Target, SoxS protein from Paracoccus: MLALAVSAVPVGSAARAPADGIAPRGLALVMVDRAGCSFCDAWRREILPGYGAHAIGRALPLAVVPIDGPWPDGLVLDRAPQITPSFLILRDRVEIARLEGYPGARHFWAALDDLILAARPRGTG

Starting binder, a nanobody (VHH): EVQLVESGGGLVQPGGSLRLSCAASGRTFSTLSMAWFRQAPGQEREFVAGISRDGLLKLYADSVRGRFTNSRDNSKNTLYLQMNSLRAEDTAVYYCAATESRGLYVSISPSGYDYWGQGTLVTVSS

Here is the predicted structure of the unmutated complex.
């Protein structure tokens, strides 16, 4: 039990256990939600069931954070989220892209694909 | 302080086309994420189209997808909205909106944008 839980976490990313579900290094997607949010419910119906099976979803491990907090420590955000749902792409806990609002299932994956492509370090390591 | 001025509105028949422009001044245009919103009488402002500061992320409301094209020309500090196949329900005041962003950013909410133009009226008469 212990060995399985520990062995599932890469050594480099296990320097500090992510109590909030966000790895200290690498890419992540934060979905910011609120109770009673109909667009958040639409995203949960249309995207969430297939998120882990989608190639983009595998590249962007998902965490869900309530807009009113508590917010995970150590995040560097561009600005406080204004609406729900909002989608923050983080690299090493630093926000590199954001989509505020859910544009529907057709546009959601395409928008994330464009954001990942634009955020790739070309020639910058 | 960012100043935004829309132009290009007018009267057009259904099925017609218009191109709206939004000239920006006061700050470096390339740091602005921008969007078009519209407001019909008696309604709240609704998202039409958004574009990130580098132009790589473009987003459209379902009601305009395939008919409207959002684009930007950073050398002219100008945002454009090409509107084709116009319908009576597109009649509204169209607003240009902007906010500075460090990364790629688009919001479908008016609250995501700090700077607003005065609007330009588009009337599609049946």
């Amino acid at each position: 039990m212990l060995a399985l839980a520990v062995s599932a976490v890469p050594v480099g990313s296990a320097a500090r256990a992510p109590a909030d579900g966000i790895a200290p290094r690498g890419l992540a997607l934060v979905m910011v939600d609120r109770a009673g949010c109909s667009f958040c419910d639409a995203w949960r119906r249309e995207i969430l069931p297939g998120y882990g099976a989608h190639a983009i979803g595998r590249a962007l491990p998902l965490a869900v954070v309530p807009i009113d907090g508590p917010w995970p420590d150590g995040l560097v955000l561009d600005r406080a989220p204004q609406i729900t749902p909002s989608f923050l792409i983080l690299r090493d806990r630093v926000e590199i892209a954001r989509l505020e609002g859910y544009p529907g299932a057709r546009h959601f994956w395409a928008a994330l694909d464009d954001l990942i492509l634009a955020a790739r370090p070309r020639g910058t390591g | 302080e960012v100043q935004l001025v829309e132009s290009g509105g007018g009267l057009v028949q259904p099925g017609g086309s218009l191109r709206l422009s939004c000239a920006a001044s006061g700050r470096t245009f390339s740091t602005l994420s921008m969007a078009w919103f519209r407001q019909a009488p008696g309604q709240e402002r609704e998202f039409v189209a958004g574009i990130s500061r580098d132009g790589l992320l473009k987003l459209y409301a379902d009601s305009v997808r395939g008919r409207f094209t959002n684009s930007r020309d950073n050398s002219k500090n100008t945002l454009y909205l090409q509107m084709n196949s116009l319908r009576a329900e597109d009649t509204a005041v169209y607003y240009c909106a902007a906010t500075e962003s460090r990364g790629l950013y688009v919001s479908i909410s008016p609250s995501g944008y700090d700077y607003w133009g005065q609007g330009t009226l588009v009337t599609v008469s049946s």

The site centres on the target's Ile96–Glu100 strand, flanked by loop residues Asp78, Arg79, Ile83 and Gly101–Pro103, and by a helical face spanning Ala111–Ala119. The binder's CDR3 pairs with the strand through backbone hydrogen bonds, while CDR2 rests against the helix. Numbering is sequential along each chain, not an antibody scheme. All structures and binding outcomes here are computed, not measured. Each trial mutates the baseline, the best binder so far.

## Trial 1

Gly103Lys/Val106Met/Gly112Asp alters CDR3, where Val106 pairs with the target strand and the glycines graze the target's Asp78 and Arg79, respectively. Following these mutations, the binder is predicted to bind far less tightly. No reliable pose emerges, perhaps because the loop needs glycine's flexibility.

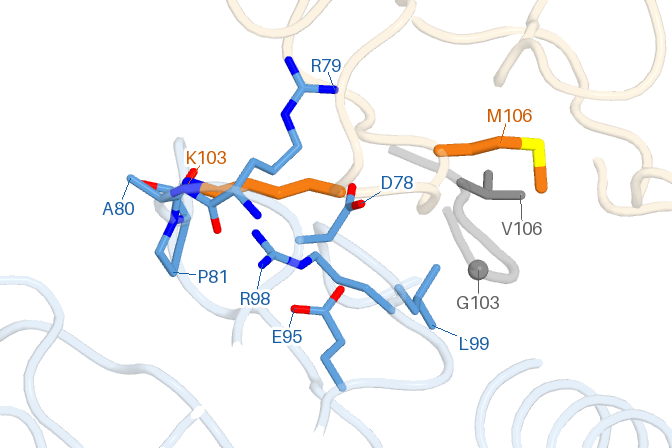
Val106Met and Gly103Lys overlaid on the baseline pose near target Asp78 and Arg98, with old side chains gray, new ones orange and target residues blue. These views use one predicted model apiece and draw its polar contacts as dashes; a bond that most other predictions lack is treated as absent in the text.

## Trial 2

In Leu59Tyr/Tyr105His, CDR2's Leu59 only brushes target Leu99, whereas Tyr105 lies against target Arg79, Arg98 and Glu100 and hydrogen-bonds to the last. The variant's predicted affinity is much higher, and it becomes the baseline. Tyr59 reaches target Pro103 and Ala111, and His105 keeps the hydrogen bond with a smaller ring. Either could account for the gain.

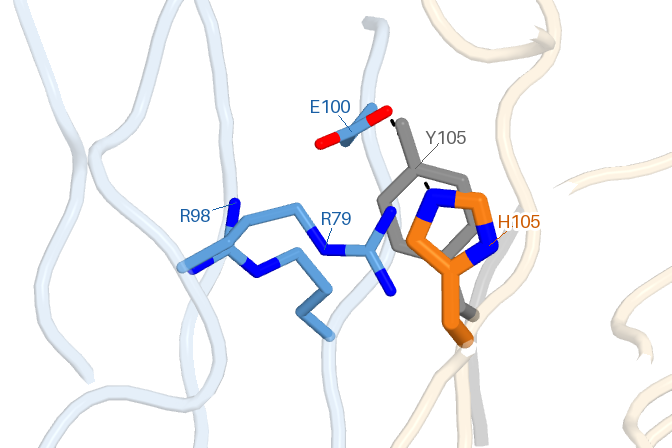
Tyr105His beside target Arg79, Arg98 and Glu100.

## Trial 3

Tyr59Leu/Ser101Thr/Val106Ile removes the ring against target Pro103 and Ala111, and enlarges Ser101, near target Arg79, and the strand-pairing Val106. Modelled binding moves upward, and all three are carried forward. Ile106 preserves the pairing while Leu59 and Thr101 touch only lightly, so contacts do not explain the improvement. Tyr59 appears dispensable.

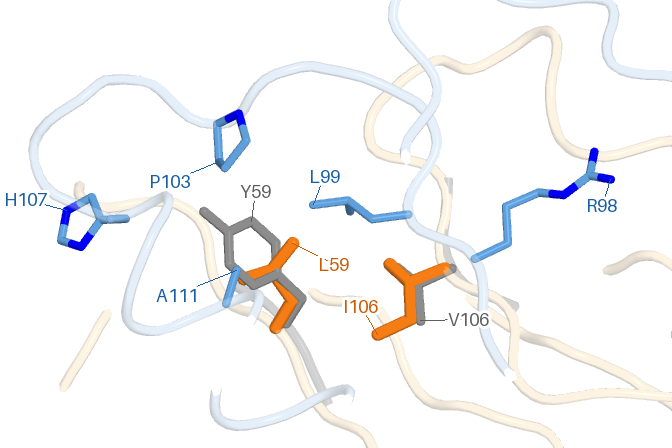
Val106Ile and Tyr59Leu near target Arg98, Leu99 and Ala111.

## Trial 4

Ile106Phe/Ser111Ile/Gly112Phe enlarges a strand-pairing residue and two small ones that skim target Ile83. The binder is expected to bind far less tightly. It has no dependable pose, possibly because three bulky groups crowd CDR3.

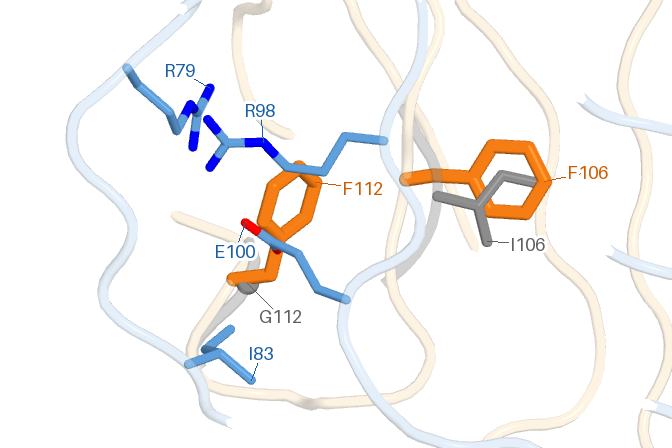
Ile106Phe and Gly112Phe overlaid on the baseline pose near target Arg79, Ile83 and Arg98.

## Trial 5

His105Tyr/Ser111Val replaces the histidine bonded to target Glu100 and the serine skimming target Ile83. Predicted affinity is lower than the baseline's. Tyr105 retains the bond and Val111 meets target Gln82, but binder Ser107 loses its own bond to that glutamate. Together with trial 2, this suggests that histidine fits better here.

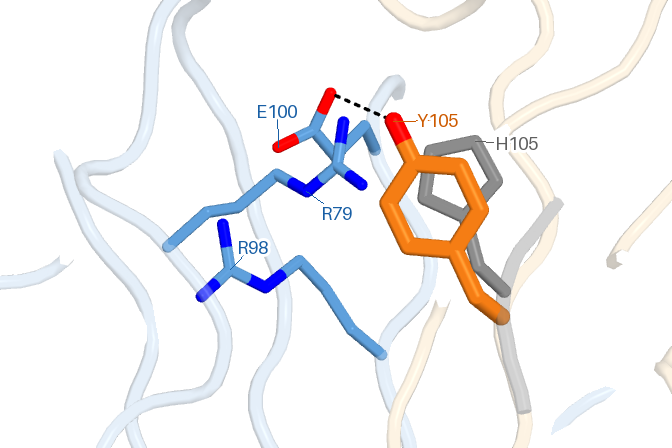
His105Tyr beside target Arg79, Arg98 and Glu100.

## Trial 6

Glu100Lys/Gly103Gln/Ile106Leu/Ser107Lys changes the binder's Glu100, whose backbone bonds to target Arg79, along with the lightly touching Gly103, the strand-pairing Ile106, and Ser107, which bonds to target Glu100. Computed binding moves sharply downward. No clear pose remains; the lysines may be unwelcome near the target's arginines.

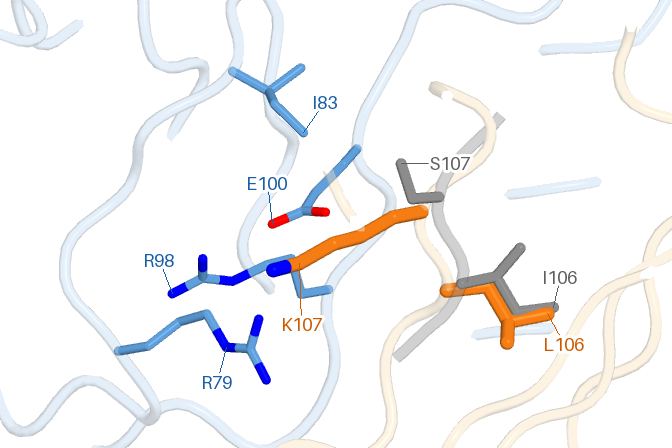
Ile106Leu and Ser107Lys overlaid on the baseline pose near target Arg98 and Glu100.

## Trial 7

Ser107Pro/Ser109Asp replaces the serines contacting target Glu100 and Ile83, respectively. Following these mutations, much weaker binding is predicted. The pose becomes uncertain, plausibly because proline cannot donate a hydrogen bond and aspartate puts charge beside a hydrophobic residue.

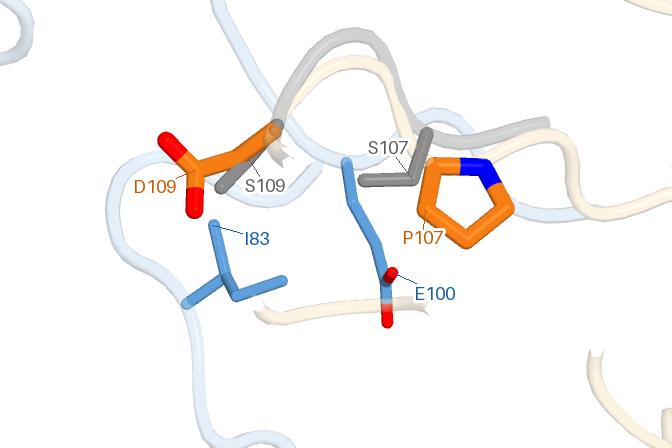
Ser107Pro and Ser109Asp overlaid on the baseline pose near target Ile83 and Glu100.

## Trial 8

Thr99Ser/His105Arg/Ser107Thr alters three hydrogen-bonding residues: Thr99 engages target Arg79, and the others target Glu100. The variant's predicted affinity is far lower. Thr107 keeps its bond and Arg105 forms salt bridges with target Asp78 and Glu100. However, Arg105 also approaches the like-charged Arg79 and Ser99 loses contact, which may outweigh those gains.

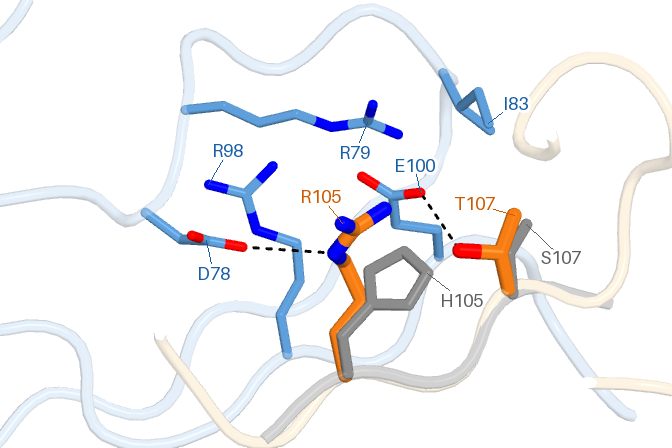
His105Arg and Ser107Thr near target Asp78, Arg79 and Glu100.

## Trial 9

In Leu56Phe/Ile106Val/Ile108Tyr/Ser111Gly, Leu56 and Ser111 graze target Ala118 and Ile83, respectively. Both isoleucines pair with the strand, and Ile108 also rests on target Gly101 and Tyr102. Per the model, binding moves upward, making this the baseline.

Tyr108 keeps its backbone bonds and spreads over target Leu99, Gly101 and Pro103, a largely nonpolar surface suited to a ring. Binder Gly112 and Asp114 gain a backbone hydrogen bond and a salt bridge, respectively, to target Arg79. These contacts probably help, though no mutation is isolated.

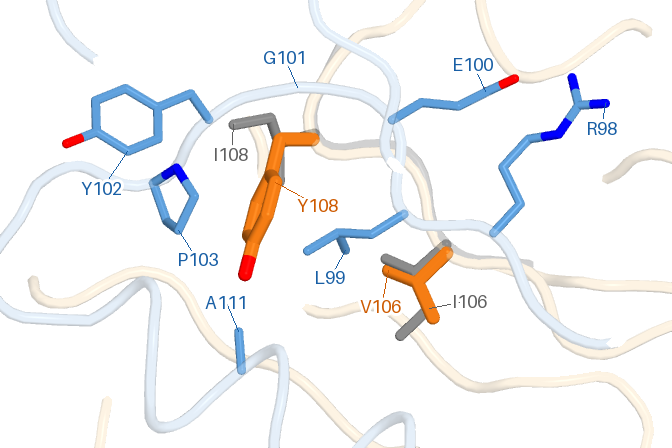
Ile108Tyr and Ile106Val near target Leu99, Gly101 and Pro103.

## Trial 10

Phe56Ser/Val106Phe/Ser107Thr/Tyr108Ala changes the residue grazing target Ala118 and three consecutive residues engaging target Glu100. The binder is expected to bind much less tightly. No convincing pose is found, and losing the tyrosine's broad packing is one plausible cause.

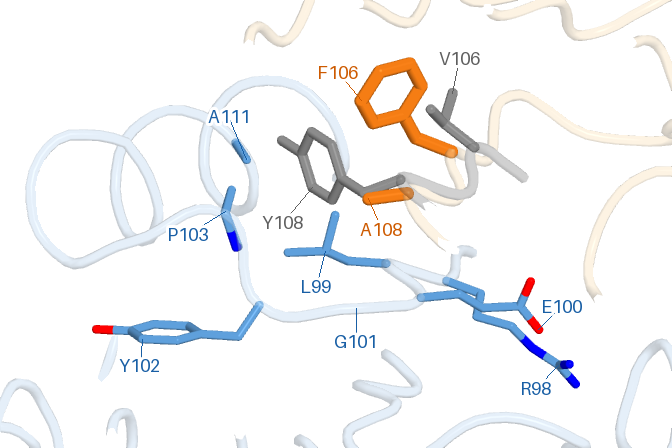
Tyr108Ala and Val106Phe near target Leu99, Glu100 and Pro103.

## Trial 11

Leu57Tyr/Leu59His/Thr99Gln replaces the leucines against the target helix, at Asp114/Leu115 and Ala111 respectively, and the threonine bonded to target Arg79. Predicted affinity is far lower. Tyr57 additionally reaches target Ala118, but His59 loses contact. Gln99 bonds to target Glu100 while binder His105 stops doing so, and pairing with target Ile96 is lost, suggesting a less well seated CDR3.

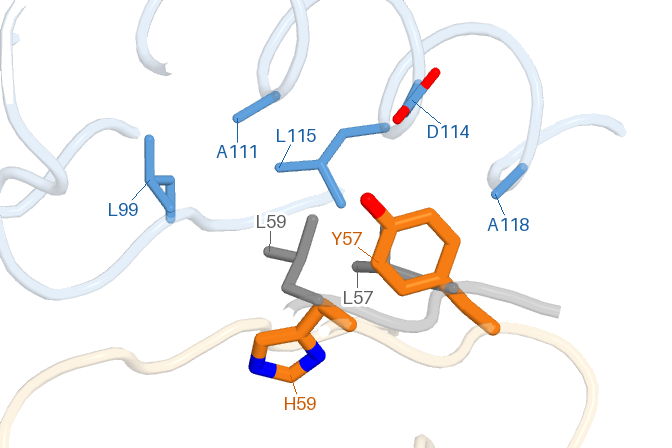
Leu57Tyr and Leu59His near target Ala111, Asp114 and Leu115.

## Trial 12

Leu32Tyr/Thr101Ser/His105Phe/Tyr108Ile changes a noncontacting CDR1 residue, the threonine near target Asp78, the histidine bonded to target Glu100, and the ring covering target Leu99 and Pro103. Modelled binding moves steeply downward. Phe105 packs but cannot hydrogen-bond through its side chain, Ile108 no longer covers Leu99 or Pro103, and the salt bridge to target Arg79 disappears. Each loss could contribute.

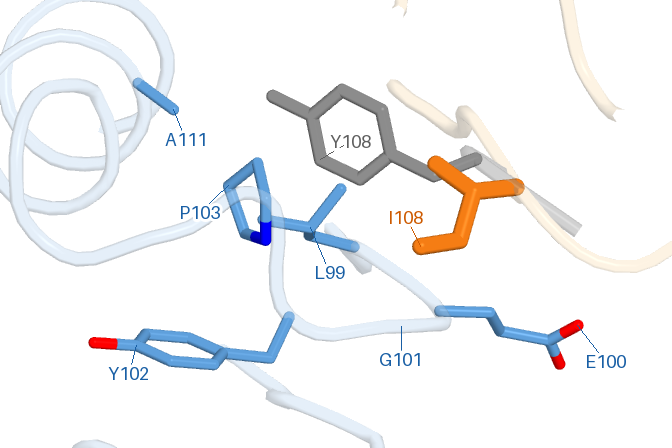
Tyr108Ile near target Leu99, Gly101 and Pro103.

## Trial 13

Phe56Glu/Leu104Glu introduces two acids. Phe56 brushes target Ala118, while Leu104 pairs with the strand and nestles against target Ala97, Ala118 and Ala119. Following these mutations, weaker binding is predicted. Glu56 makes no lasting contact. Glu104 keeps the leucine's contacts, but burying charge among alanines is probably costly.

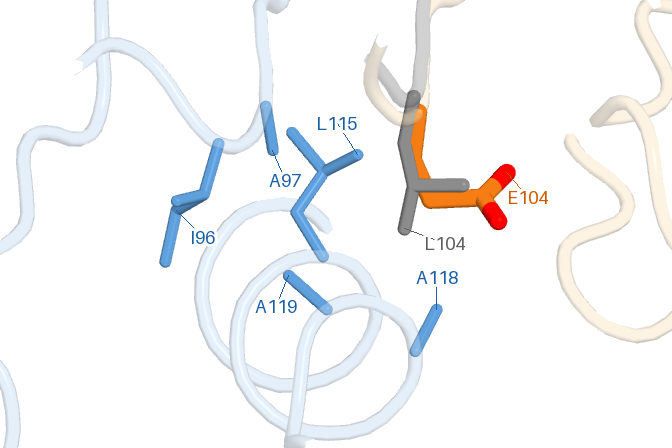
Leu104Glu near target Ala97, Ala118 and Ala119.

## Trial 14

Leu59Phe/Ser107Thr enlarges the residues contacting target Ala111 and Glu100, respectively. The variant's computed affinity is much lower. Thr107 still hydrogen-bonds, but the pose shifts, Phe59 loses contact, and bonds from binder Leu104 to target Ile96 and from binder His105 to target Glu100 vanish. Either added bulk could displace the binder.

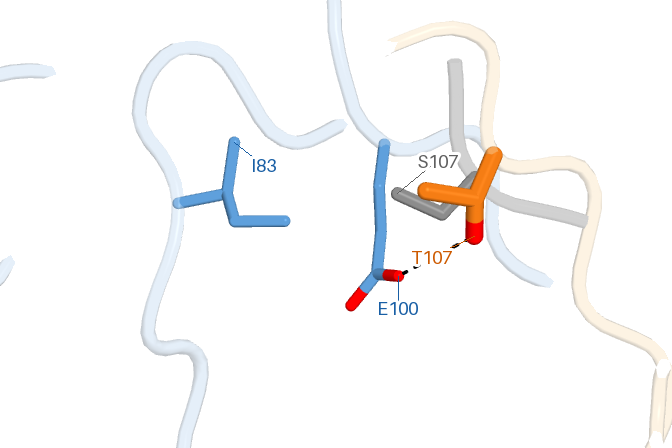
Ser107Thr near target Ile83 and Glu100.

## Trial 15

Thr101Tyr/Ser107Thr/Ser109Arg alters residues that graze target Asp78, bond to target Glu100 and rest on target Ile83, respectively. Per the model, binding moves far downward. No trustworthy pose results; crowding, or charge beside Ile83, may be responsible.

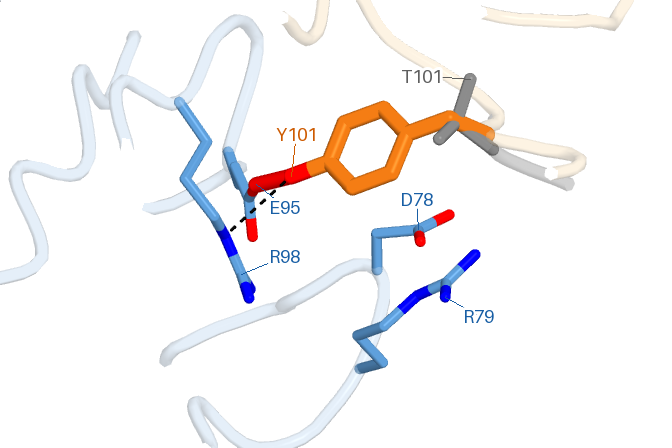
Thr101Tyr near target Asp78 and Arg79.

## Trial 16

Leu57Phe/Val106Phe/Ser109Phe places rings at positions touching the target's helix, strand and Ile83, respectively. The binder is predicted to bind less tightly. Phe57 moves to target Leu117 and Ala118, Phe106 stays paired and reaches target Leu115, and Phe109 adds target Phe39 and Gly101. Binder Leu59 leaves target Ala111, so the extra packing may compromise the fit. Phe106 alone evidently need not abolish the pose.

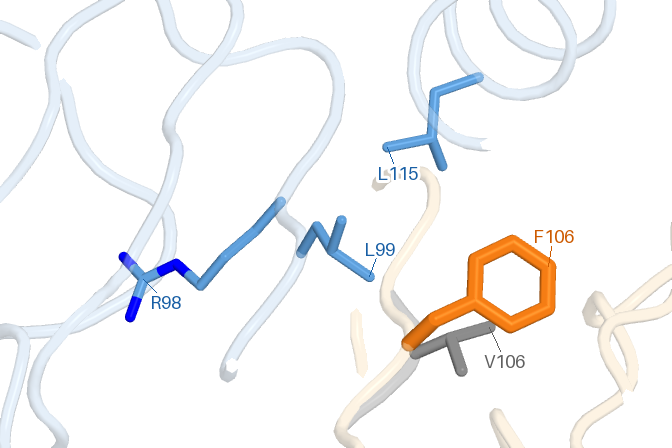
Val106Phe near target Arg98, Leu99 and Leu115.

## Trial 17

Leu104Phe/Tyr108Asp/Gly112Ser changes the leucine among the target's alanines, the tyrosine over target Pro103, and the glycine bonded to target Arg79. Predicted affinity is far lower. The model finds no firm pose, perhaps because two hydrophobic anchors are disturbed at once.

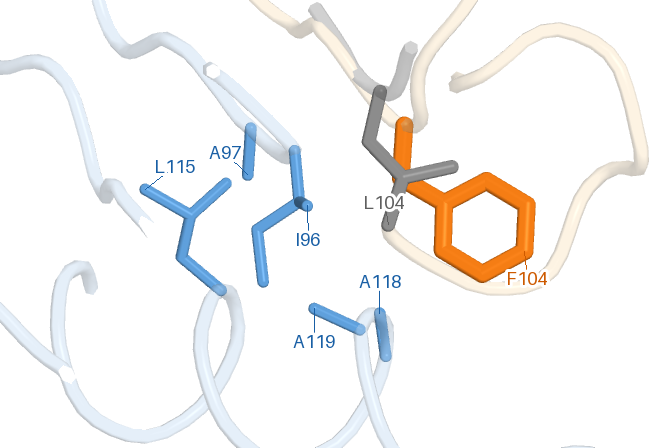
Leu104Phe overlaid on the baseline pose near target Ala97, Ala118 and Ala119.

## Final design

The best design, from trial 9, carries Leu56Phe/Ser101Thr/Tyr105His/Ile108Tyr/Ser111Gly relative to the start. It has a confidently modelled interface and far stronger predicted binding.

Final sequence: EVQLVESGGGLVQPGGSLRLSCAASGRTFSTLSMAWFRQAPGQEREFVAGISRDGFLKLYADSVRGRFTNSRDNSKNTLYLQMNSLRAEDTAVYYCAATETRGLHVSYSPGGYDYWGQGTLVTVSS

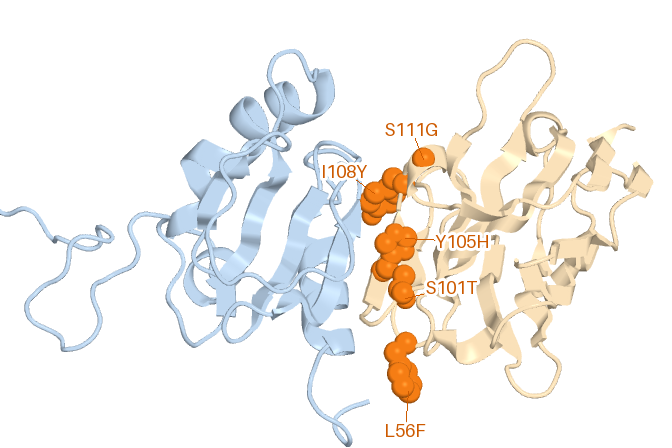
The final complex, with the target pale blue, the binder pale orange and side chains differing from the start as orange spheres.

The predictions favor a CDR3 that pairs with the target strand through binder positions 104, 106 and 108. Leucine suits the alanine patch at 104, valine or isoleucine serves at 106, and tyrosine at 108 covers target Leu99 and Pro103. Binder His105 and Ser107 hydrogen-bond to target Glu100, while binder Thr99, Gly112 and Asp114 hold target Arg79. Leucines at binder positions 57 and 59 meet the helix.

The predictions disfavor charge at binder positions 104, 108 and 109, and bulk added merely to gain contacts. Every variant replacing binder Gly103, Ser107 or Gly112 is predicted to bind far more weakly. Because mutations always come in groups, these preferences for individual positions remain inferences.